Q: An arginine sits one helical turn from an aspartate at this site on the DUF4160 domain-containing protein of Rhodoplanes serenus. The binder is a nanobody.

Target: MPTIAYFLGLSVRMFFNGHEPPHVHVRHQGFRARVMIADGAIIDGHLPPTVARILRDWTALRRDALMRNWQAAREEAPLEFIGGLEDD

Starting binder: QVQLQESGGGLVQPGGSLRLSCAASGLIFKVILMSWYRQAPGKERELVATTTGSGRSTQYADSVKGRFTISRDNAKNTVSLQMNSLKPEDTAVYYCNLIERGGGTLGEYWGQGTQVTVSS

Here is the predicted structure of the unmutated complex.
């Protein structure tokens, strides 16, 4: 499961054979969650409230790139690394 | 501590426009995100628009795309929301949110909100 983003102590990973709906796996300081790409909502697991808000906003900002990776993962093609929020 | 001051809310007729502004003051390190959220009576607070600290990346809720524009003045730590073609369903309290990073820690701040009412 490749890491597709790392920023603010968040690690974001995507499975090549993930089930619908499109989602990512997120880790932060021992917390883990699966997060929907469409709206950044937590499917299961837990993130502290501020981290969850950052991830919701980041997901919205990077939705097109996240969906490109989701499609590439289903086709077993290489995934691109997605920018965080610290590089502006 | 960072303080956020919203302004620009009010009563407007359907099809009208409003411009909200949020000024950040106090000791600010690196702004990561500035966002507008809204909360209508009986509903959960929802994201309306968000921008990065630089203002180079923006995103909108589907319900406001094409009608609302978020912009940020990086030098002044302000964010604005231009709201055009307003509809009754846009009625809500609008909140400014700022997330910053300093010294390896995250800070999150909210304004007190400004009421937007869209009614005939």
């Amino acid at each position: 499961m490749p890491t597709i983003a790392y920023f603010l102590g968040l690690s974001v990973r995507m499975f090549f054979n993930g089930h619908e709906p499109p989602h990512v796996h997120v880790r932060h300081q021992g917390f883990r969650a699966r997060v929907m790409i469409a709206d950044g909502a937590i499917i299961d697991g837990h993130l502290p409230p501020t981290v969850a808000r950052i991830l919701r906003d980041w997901t919205a900002l990077r939705r097109d790139a996240l969906m490109r990776n989701w499609q590439a993962a289903r086709e077993e093609a290489p995934l691109e690394f997605i920018g965080g929020l610290e590089d502006d | 501590q960072v303080q956020l001051q919203e302004s620009g809310g009010g009563l407007v007729q359907p099809g009208g426009s409003l411009r909200l502004s949020c000024a950040a003051s106090g000791l600010i390190f690196k702004v990561i995100l500035m966002s507008w959220y809204r909360q209508a009576p009986g509903k959960e607070r929802e994201l309306v628009a968000t921008t990065t600290g630089s203002g180079r990346s923006t995103q909108y809720a589907d319900s406001v795309k094409g009608r609302f524009t978020i912009s940020r003045d990086n030098a002044k730590n302000t964010v604005s929301l231009q709201m055009n073609s307003l509809k009754p369903e846009d009625t809500a309290v609008y909140y400014c949110n700022l997330i910053e990073r300093g010294g390896g820690t995250l800070g999150e701040y909210w304004g007190q909100g400004t009421q937007v009412t869209v009614s005939s």

What kind of evidence is there?

A: Every structure and binding change here is a computed prediction, and none is an observation. Numbering runs sequentially along each chain, with no antibody scheme. Edits are always to the binder, and each mutant is made from and compared with the best design so far.

Q: The first mutant is Q59→R + E108→Y. Q59 touches target A60 and L61, while E108 hydrogen-bonds to target T50 and salt-bridges to target R53. Will the target be bound less tightly?

A: Yes, less tightly, the model predicts. The binder shifts. Y108 hydrogen-bonds to target D57, but the salt bridge is gone and R59 lies near target R62. Either charge change could be responsible.

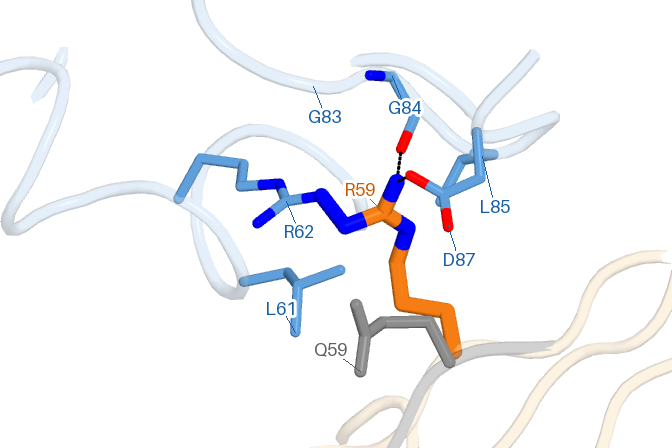
Q59→R near target L61 and R62, with the old side chain gray, the new one orange and target residues blue. Each close-up shows one of several predicted models, with close polar atoms joined by dashes; a bond that most other predictions lack is treated as absent in the text.

Q: What's the verdict on Q59→K alone, replacing the glutamine that hydrogen-bonds to target A60's backbone?

A: Unfavorable: weaker predicted binding. K59 still touches target A60 and L61, but loses that bond and brings a positive charge near target R63, probably causing repulsion.

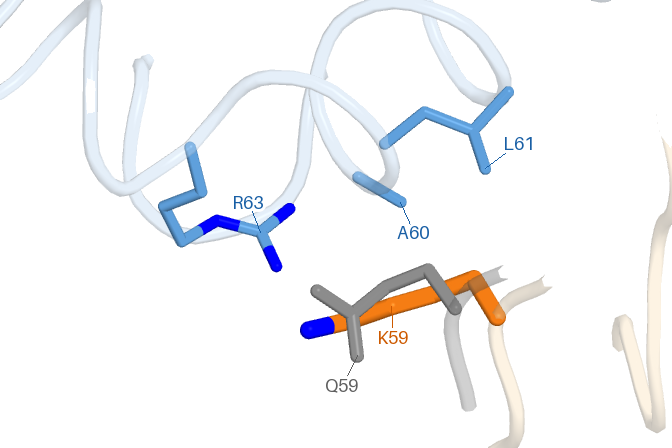
Q59→K beside target A60, L61 and R63.

Q: L33, in CDR1, rests against target D57 and L85. What's the outcome of L33→Y?

A: A large predicted reduction. No reliable pose emerges, so the cause is uncertain, though the ring may not fit where leucine does.

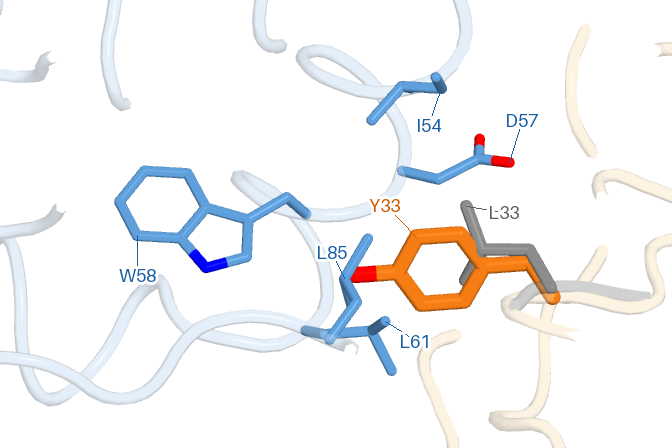
L33→Y, overlaid on the earlier pose, near target D57 and L85.

Q: Neighboring I32 lies against target L8 and L85. Does I32→M loosen the hold?

A: Yes, in the prediction. M32 touches both leucines, but binder R101 loses its salt bridge to target E86. The longer side chain may disturb its surroundings.

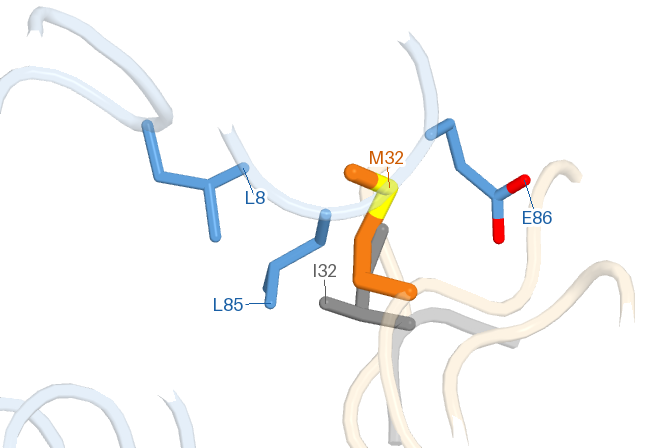
I32→M with target L8, L85 and E86.

Q: What's the verdict on L33→P + I99→V? L33 meets target D57 and L85, and I99, in CDR3, meets target I54.

A: Strongly unfavorable: much weaker predicted binding, with no dependable pose. Proline may distort the backbone and valine may fall short of target I54, but their effects can't be separated.

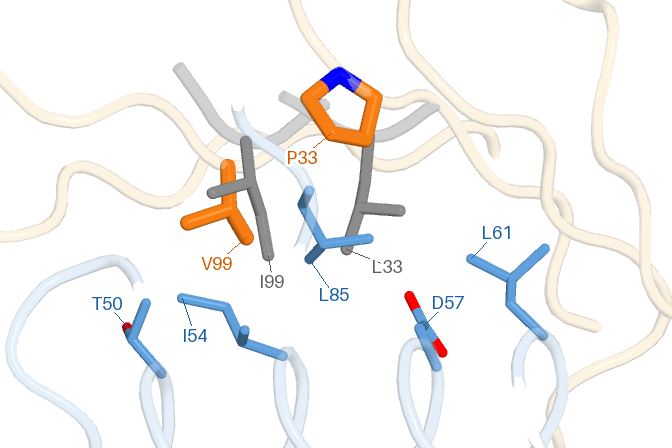
L33→P + I99→V, overlaid on the earlier pose, near target I54, D57 and L85.

Q: L106 contacts target L8 and I54, and E108 engages target T50 and R53. What comes of L106→F + E108→I?

A: A predicted reduction, and the model can't place the binder with confidence. Isoleucine cannot form a salt bridge, a plausible cost, though phenylalanine's bulk may also matter.

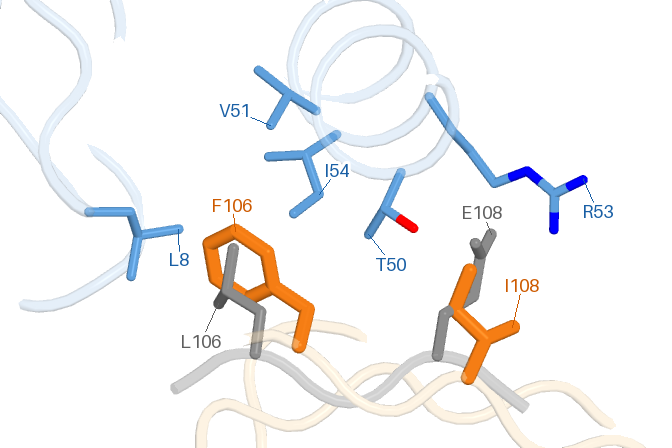
L106→F + E108→I near target L8, T50, R53 and I54.

Q: K30, in CDR1, hydrogen-bonds to the backbone of target E86. Is binding looser after K30→L?

A: Yes, it is expected to be. L30 makes no lasting contact, presumably because its side chain has no hydrogen-bond donor.

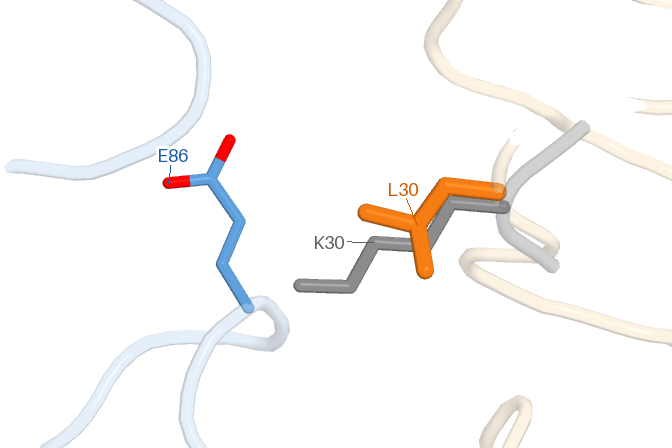
K30→L beside target E86.

Q: Binder T50 lies against target D57 and L61, and Q59 against target A60 and L61. What's the verdict on T50→D + Q59→M?

A: Unfavorable: weaker computed binding, without a trustworthy pose. The new aspartate could repel target D57, and methionine gives up glutamine's amide. Either might explain it.

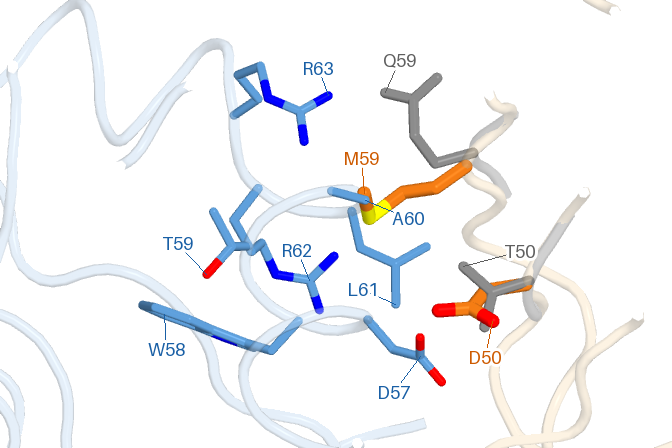
T50→D + Q59→M, overlaid on the earlier pose, near target D57, A60 and L61.

Q: In CDR2, G53 has no stable contact and S57 only grazes target L61 and R62. What's the outcome of G53→S + S57→N?

A: A large predicted improvement, and both edits carry forward. The binder shifts, and N57 hydrogen-bonds to the backbone of target G84 and E86 while resting against L85. Binder Y37 gains a bond to target R53, though binder S35 loses its bond to target D57. S53 makes no steady contact, so N57 is the likelier contributor, since an amide suits exposed loop backbone. Neither edit is tested alone.

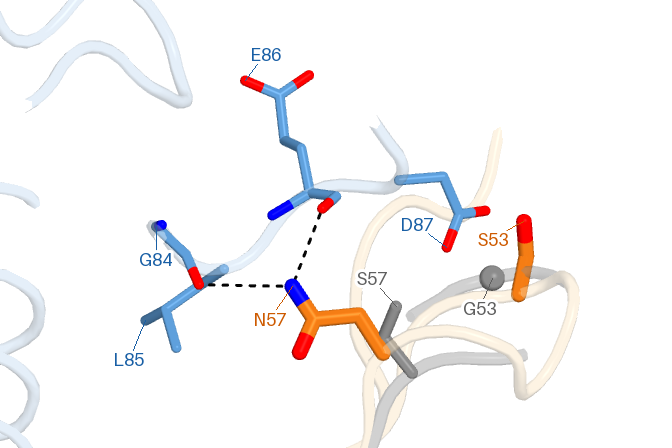
G53→S + S57→N, with the old binder overlaid on the new pose, by target G84 to D87.

Q: In this pose, binder T52 touches target E86 and hydrogen-bonds to D87. Will the target be bound less tightly after T52→S?

A: No, more tightly by prediction, and the edit stays. S52 keeps those contacts. Binder S53 and S54 gain bonds to target D87, and N57 to target L85's backbone, although binder R56 loses its salt bridge to D87. Dropping a methyl group probably lets the loops settle together.

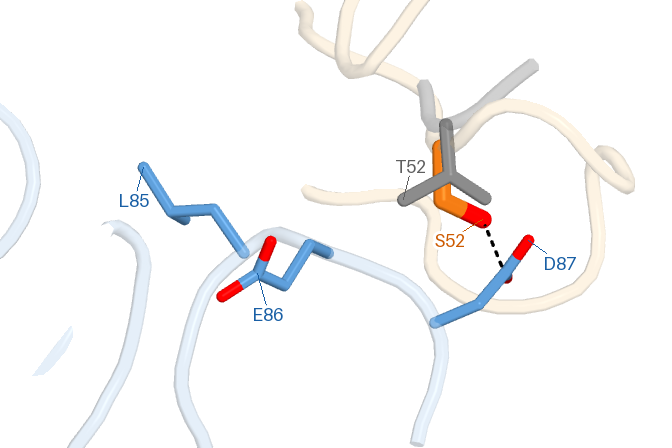
T52→S beside target L85, E86 and D87.

Q: V31 has no regular partner, and S52 meets target E86 and D87. What's the verdict on V31→I + S52→T?

A: Unfavorable: weaker predicted binding. I31 finds no partner either, and the hydrogen bonds just gained disappear, which again points to threonine's methyl group.

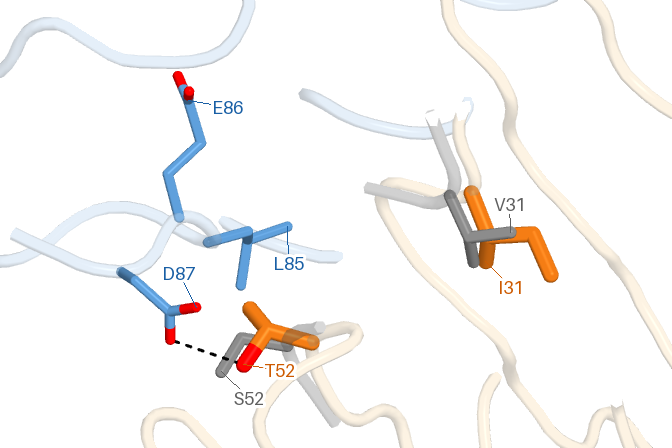
V31→I + S52→T, showing target L85, E86 and D87.

Q: Binder S53 hydrogen-bonds to target D87, which binder R56 just brushes. What results from S53→R + R56→W?

A: No meaningful shift is predicted, and neither edit is kept. Both new residues only skim target D87, suggesting these positions contribute little.

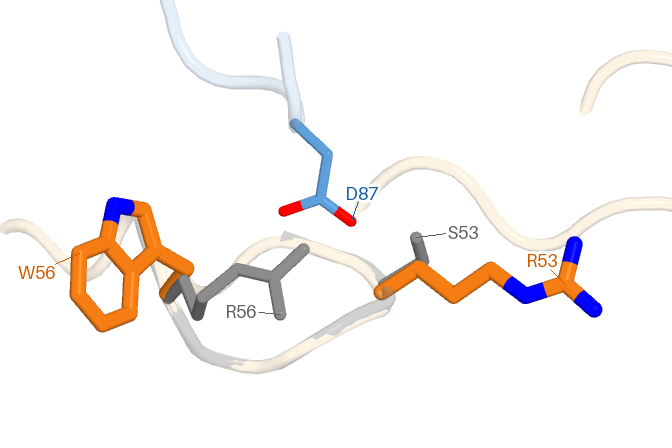
S53→R + R56→W near target D87.

Q: Next is I32→V + S53→G + E108→D. I32 touches target L8, S53 bonds to target D87, and E108 engages target T50 and R53. Does the grip weaken?

A: No, the model has it tightening, and all three carry forward. V32 and D108 keep their predecessors' contacts, G53 gives up its bond, and binder N97 gains one to target R53. The shorter acid may make room around that arginine, but no edit can be credited individually.

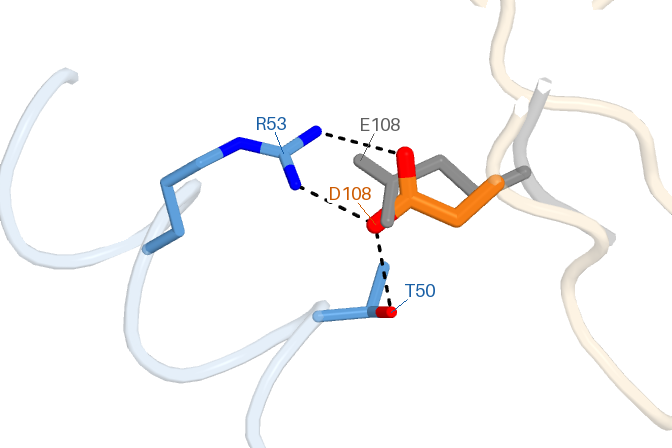
E108→D with target T50 and R53.

Q: Q59 now touches target L61 and hydrogen-bonds to R62. What's the verdict on Q59→H?

A: Strongly unfavorable: much weaker predicted binding. H59 bonds to target A60's backbone instead. Binder S52 loses packing against target E86 and D87, and N57 loses its bond to target G84. Glutamine's flexible, neutral amide seems to suit this spot better than any replacement tried.

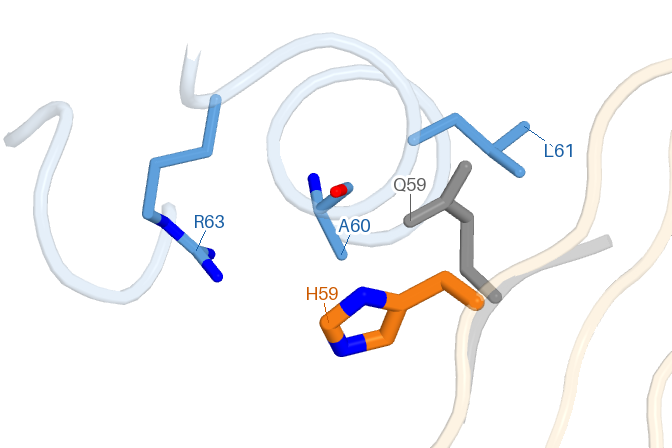
Q59→H, with the old binder overlaid on the new pose, near target A60, L61 and R63.

Q: Binder S52 and S54 hydrogen-bond to target D87, and N57 to the backbone of target G84 through E86. What's the outcome of S52→V + S54→P + N57→F?

A: A large predicted reduction. V52 lies against target L85 and E86, P54 loses steady contact, and F57 scarcely reaches target D87. None of these side chains can hydrogen-bond, so the likely cause is the loss of the polar network as a whole.

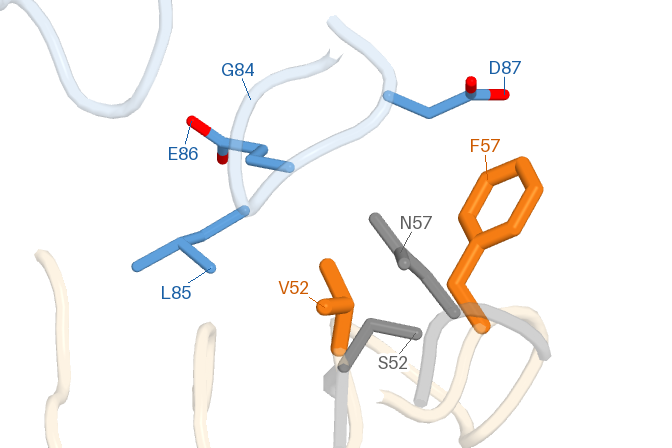
S52→V + N57→F beside target G84 to D87.

Q: Binder N97 hydrogen-bonds to target R53. Is the target held less tightly after N97→D?

A: No, about equally tightly in the model, so N97 stays. D97 forms a salt bridge with that arginine, which perhaps adds little because binder D108 already pairs with it.

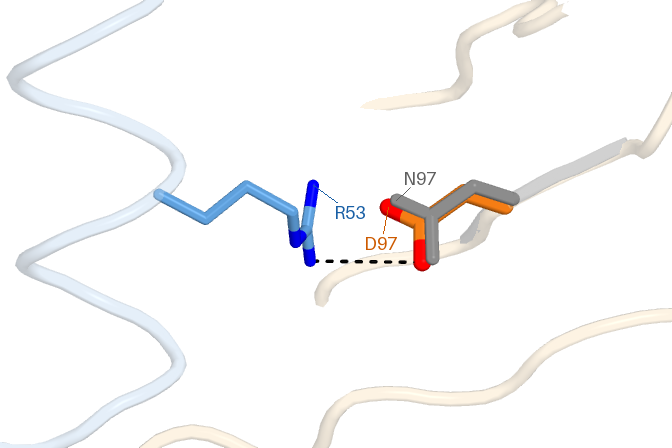
N97→D beside target R53.

Q: L33 rests against target L85, and S52 against target E86 and D87. What's the verdict on L33→Q + S52→T?

A: Unfavorable: weaker predicted binding. Q33 makes only glancing contact with target L8 and L85. T52 keeps serine's contacts, but N57 loses its bonds to the backbone of target L85 and E86. A polar residue facing leucines and the returning methyl group could both contribute.

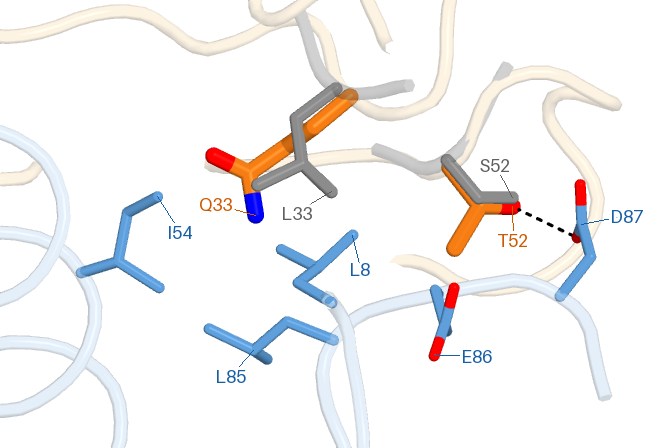
L33→Q + S52→T near target L8, L85, E86 and D87.

Q: Which design comes out best overall?

A: The one carrying I32→V + T52→S + S57→N + E108→D, with glycine restored at position 53. It is predicted to bind far better than the start, and its modelled interface is confident.

Final binder: QVQLQESGGGLVQPGGSLRLSCAASGLIFKVVLMSWYRQAPGKERELVATTSGSGRNTQYADSVKGRFTISRDNAKNTVSLQMNSLKPEDTAVYYCNLIERGGGTLGDYWGQGTQVTVSS

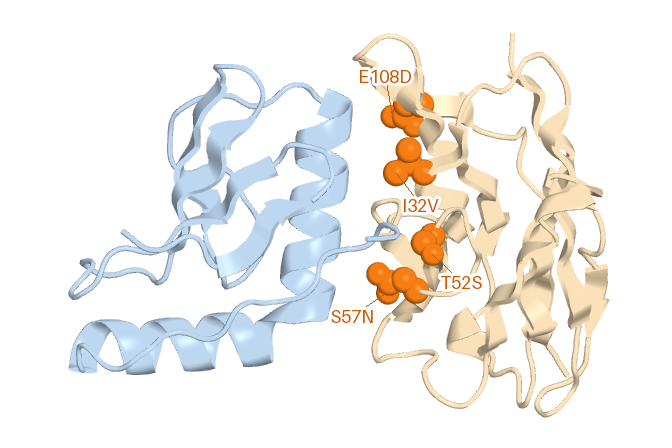
The whole final complex, with the target pale blue, the binder pale orange and side chains that differ from the start as orange spheres.

Q: What does this target want from a binder?

A: Along the target's G84 to D87 loop, the predictions favor small polar side chains: binder N57 for the backbone, and S52 and S54 for D87. Binder R101 adds a salt bridge to target E86.

On the helix, they favor an acid at binder 108 to meet target T50 and R53, supported by N97 and framework Y37 and W110. Y37 also bonds to target D57, and binder Q59 reaches target L61 and R62. Modest aliphatic residues cover the hydrophobic spots, with binder V32 on target L8, L33 on target L85, and I99 on target I54.

The predictions argue against positive charge or histidine at binder 59, threonine at 52, methionine at 32 and tyrosine at 33. With less certainty, because the edits come in groups, they also disfavor other replacements of L33, removing the acid at 108, and making CDR2's hydrogen-bonding positions hydrophobic.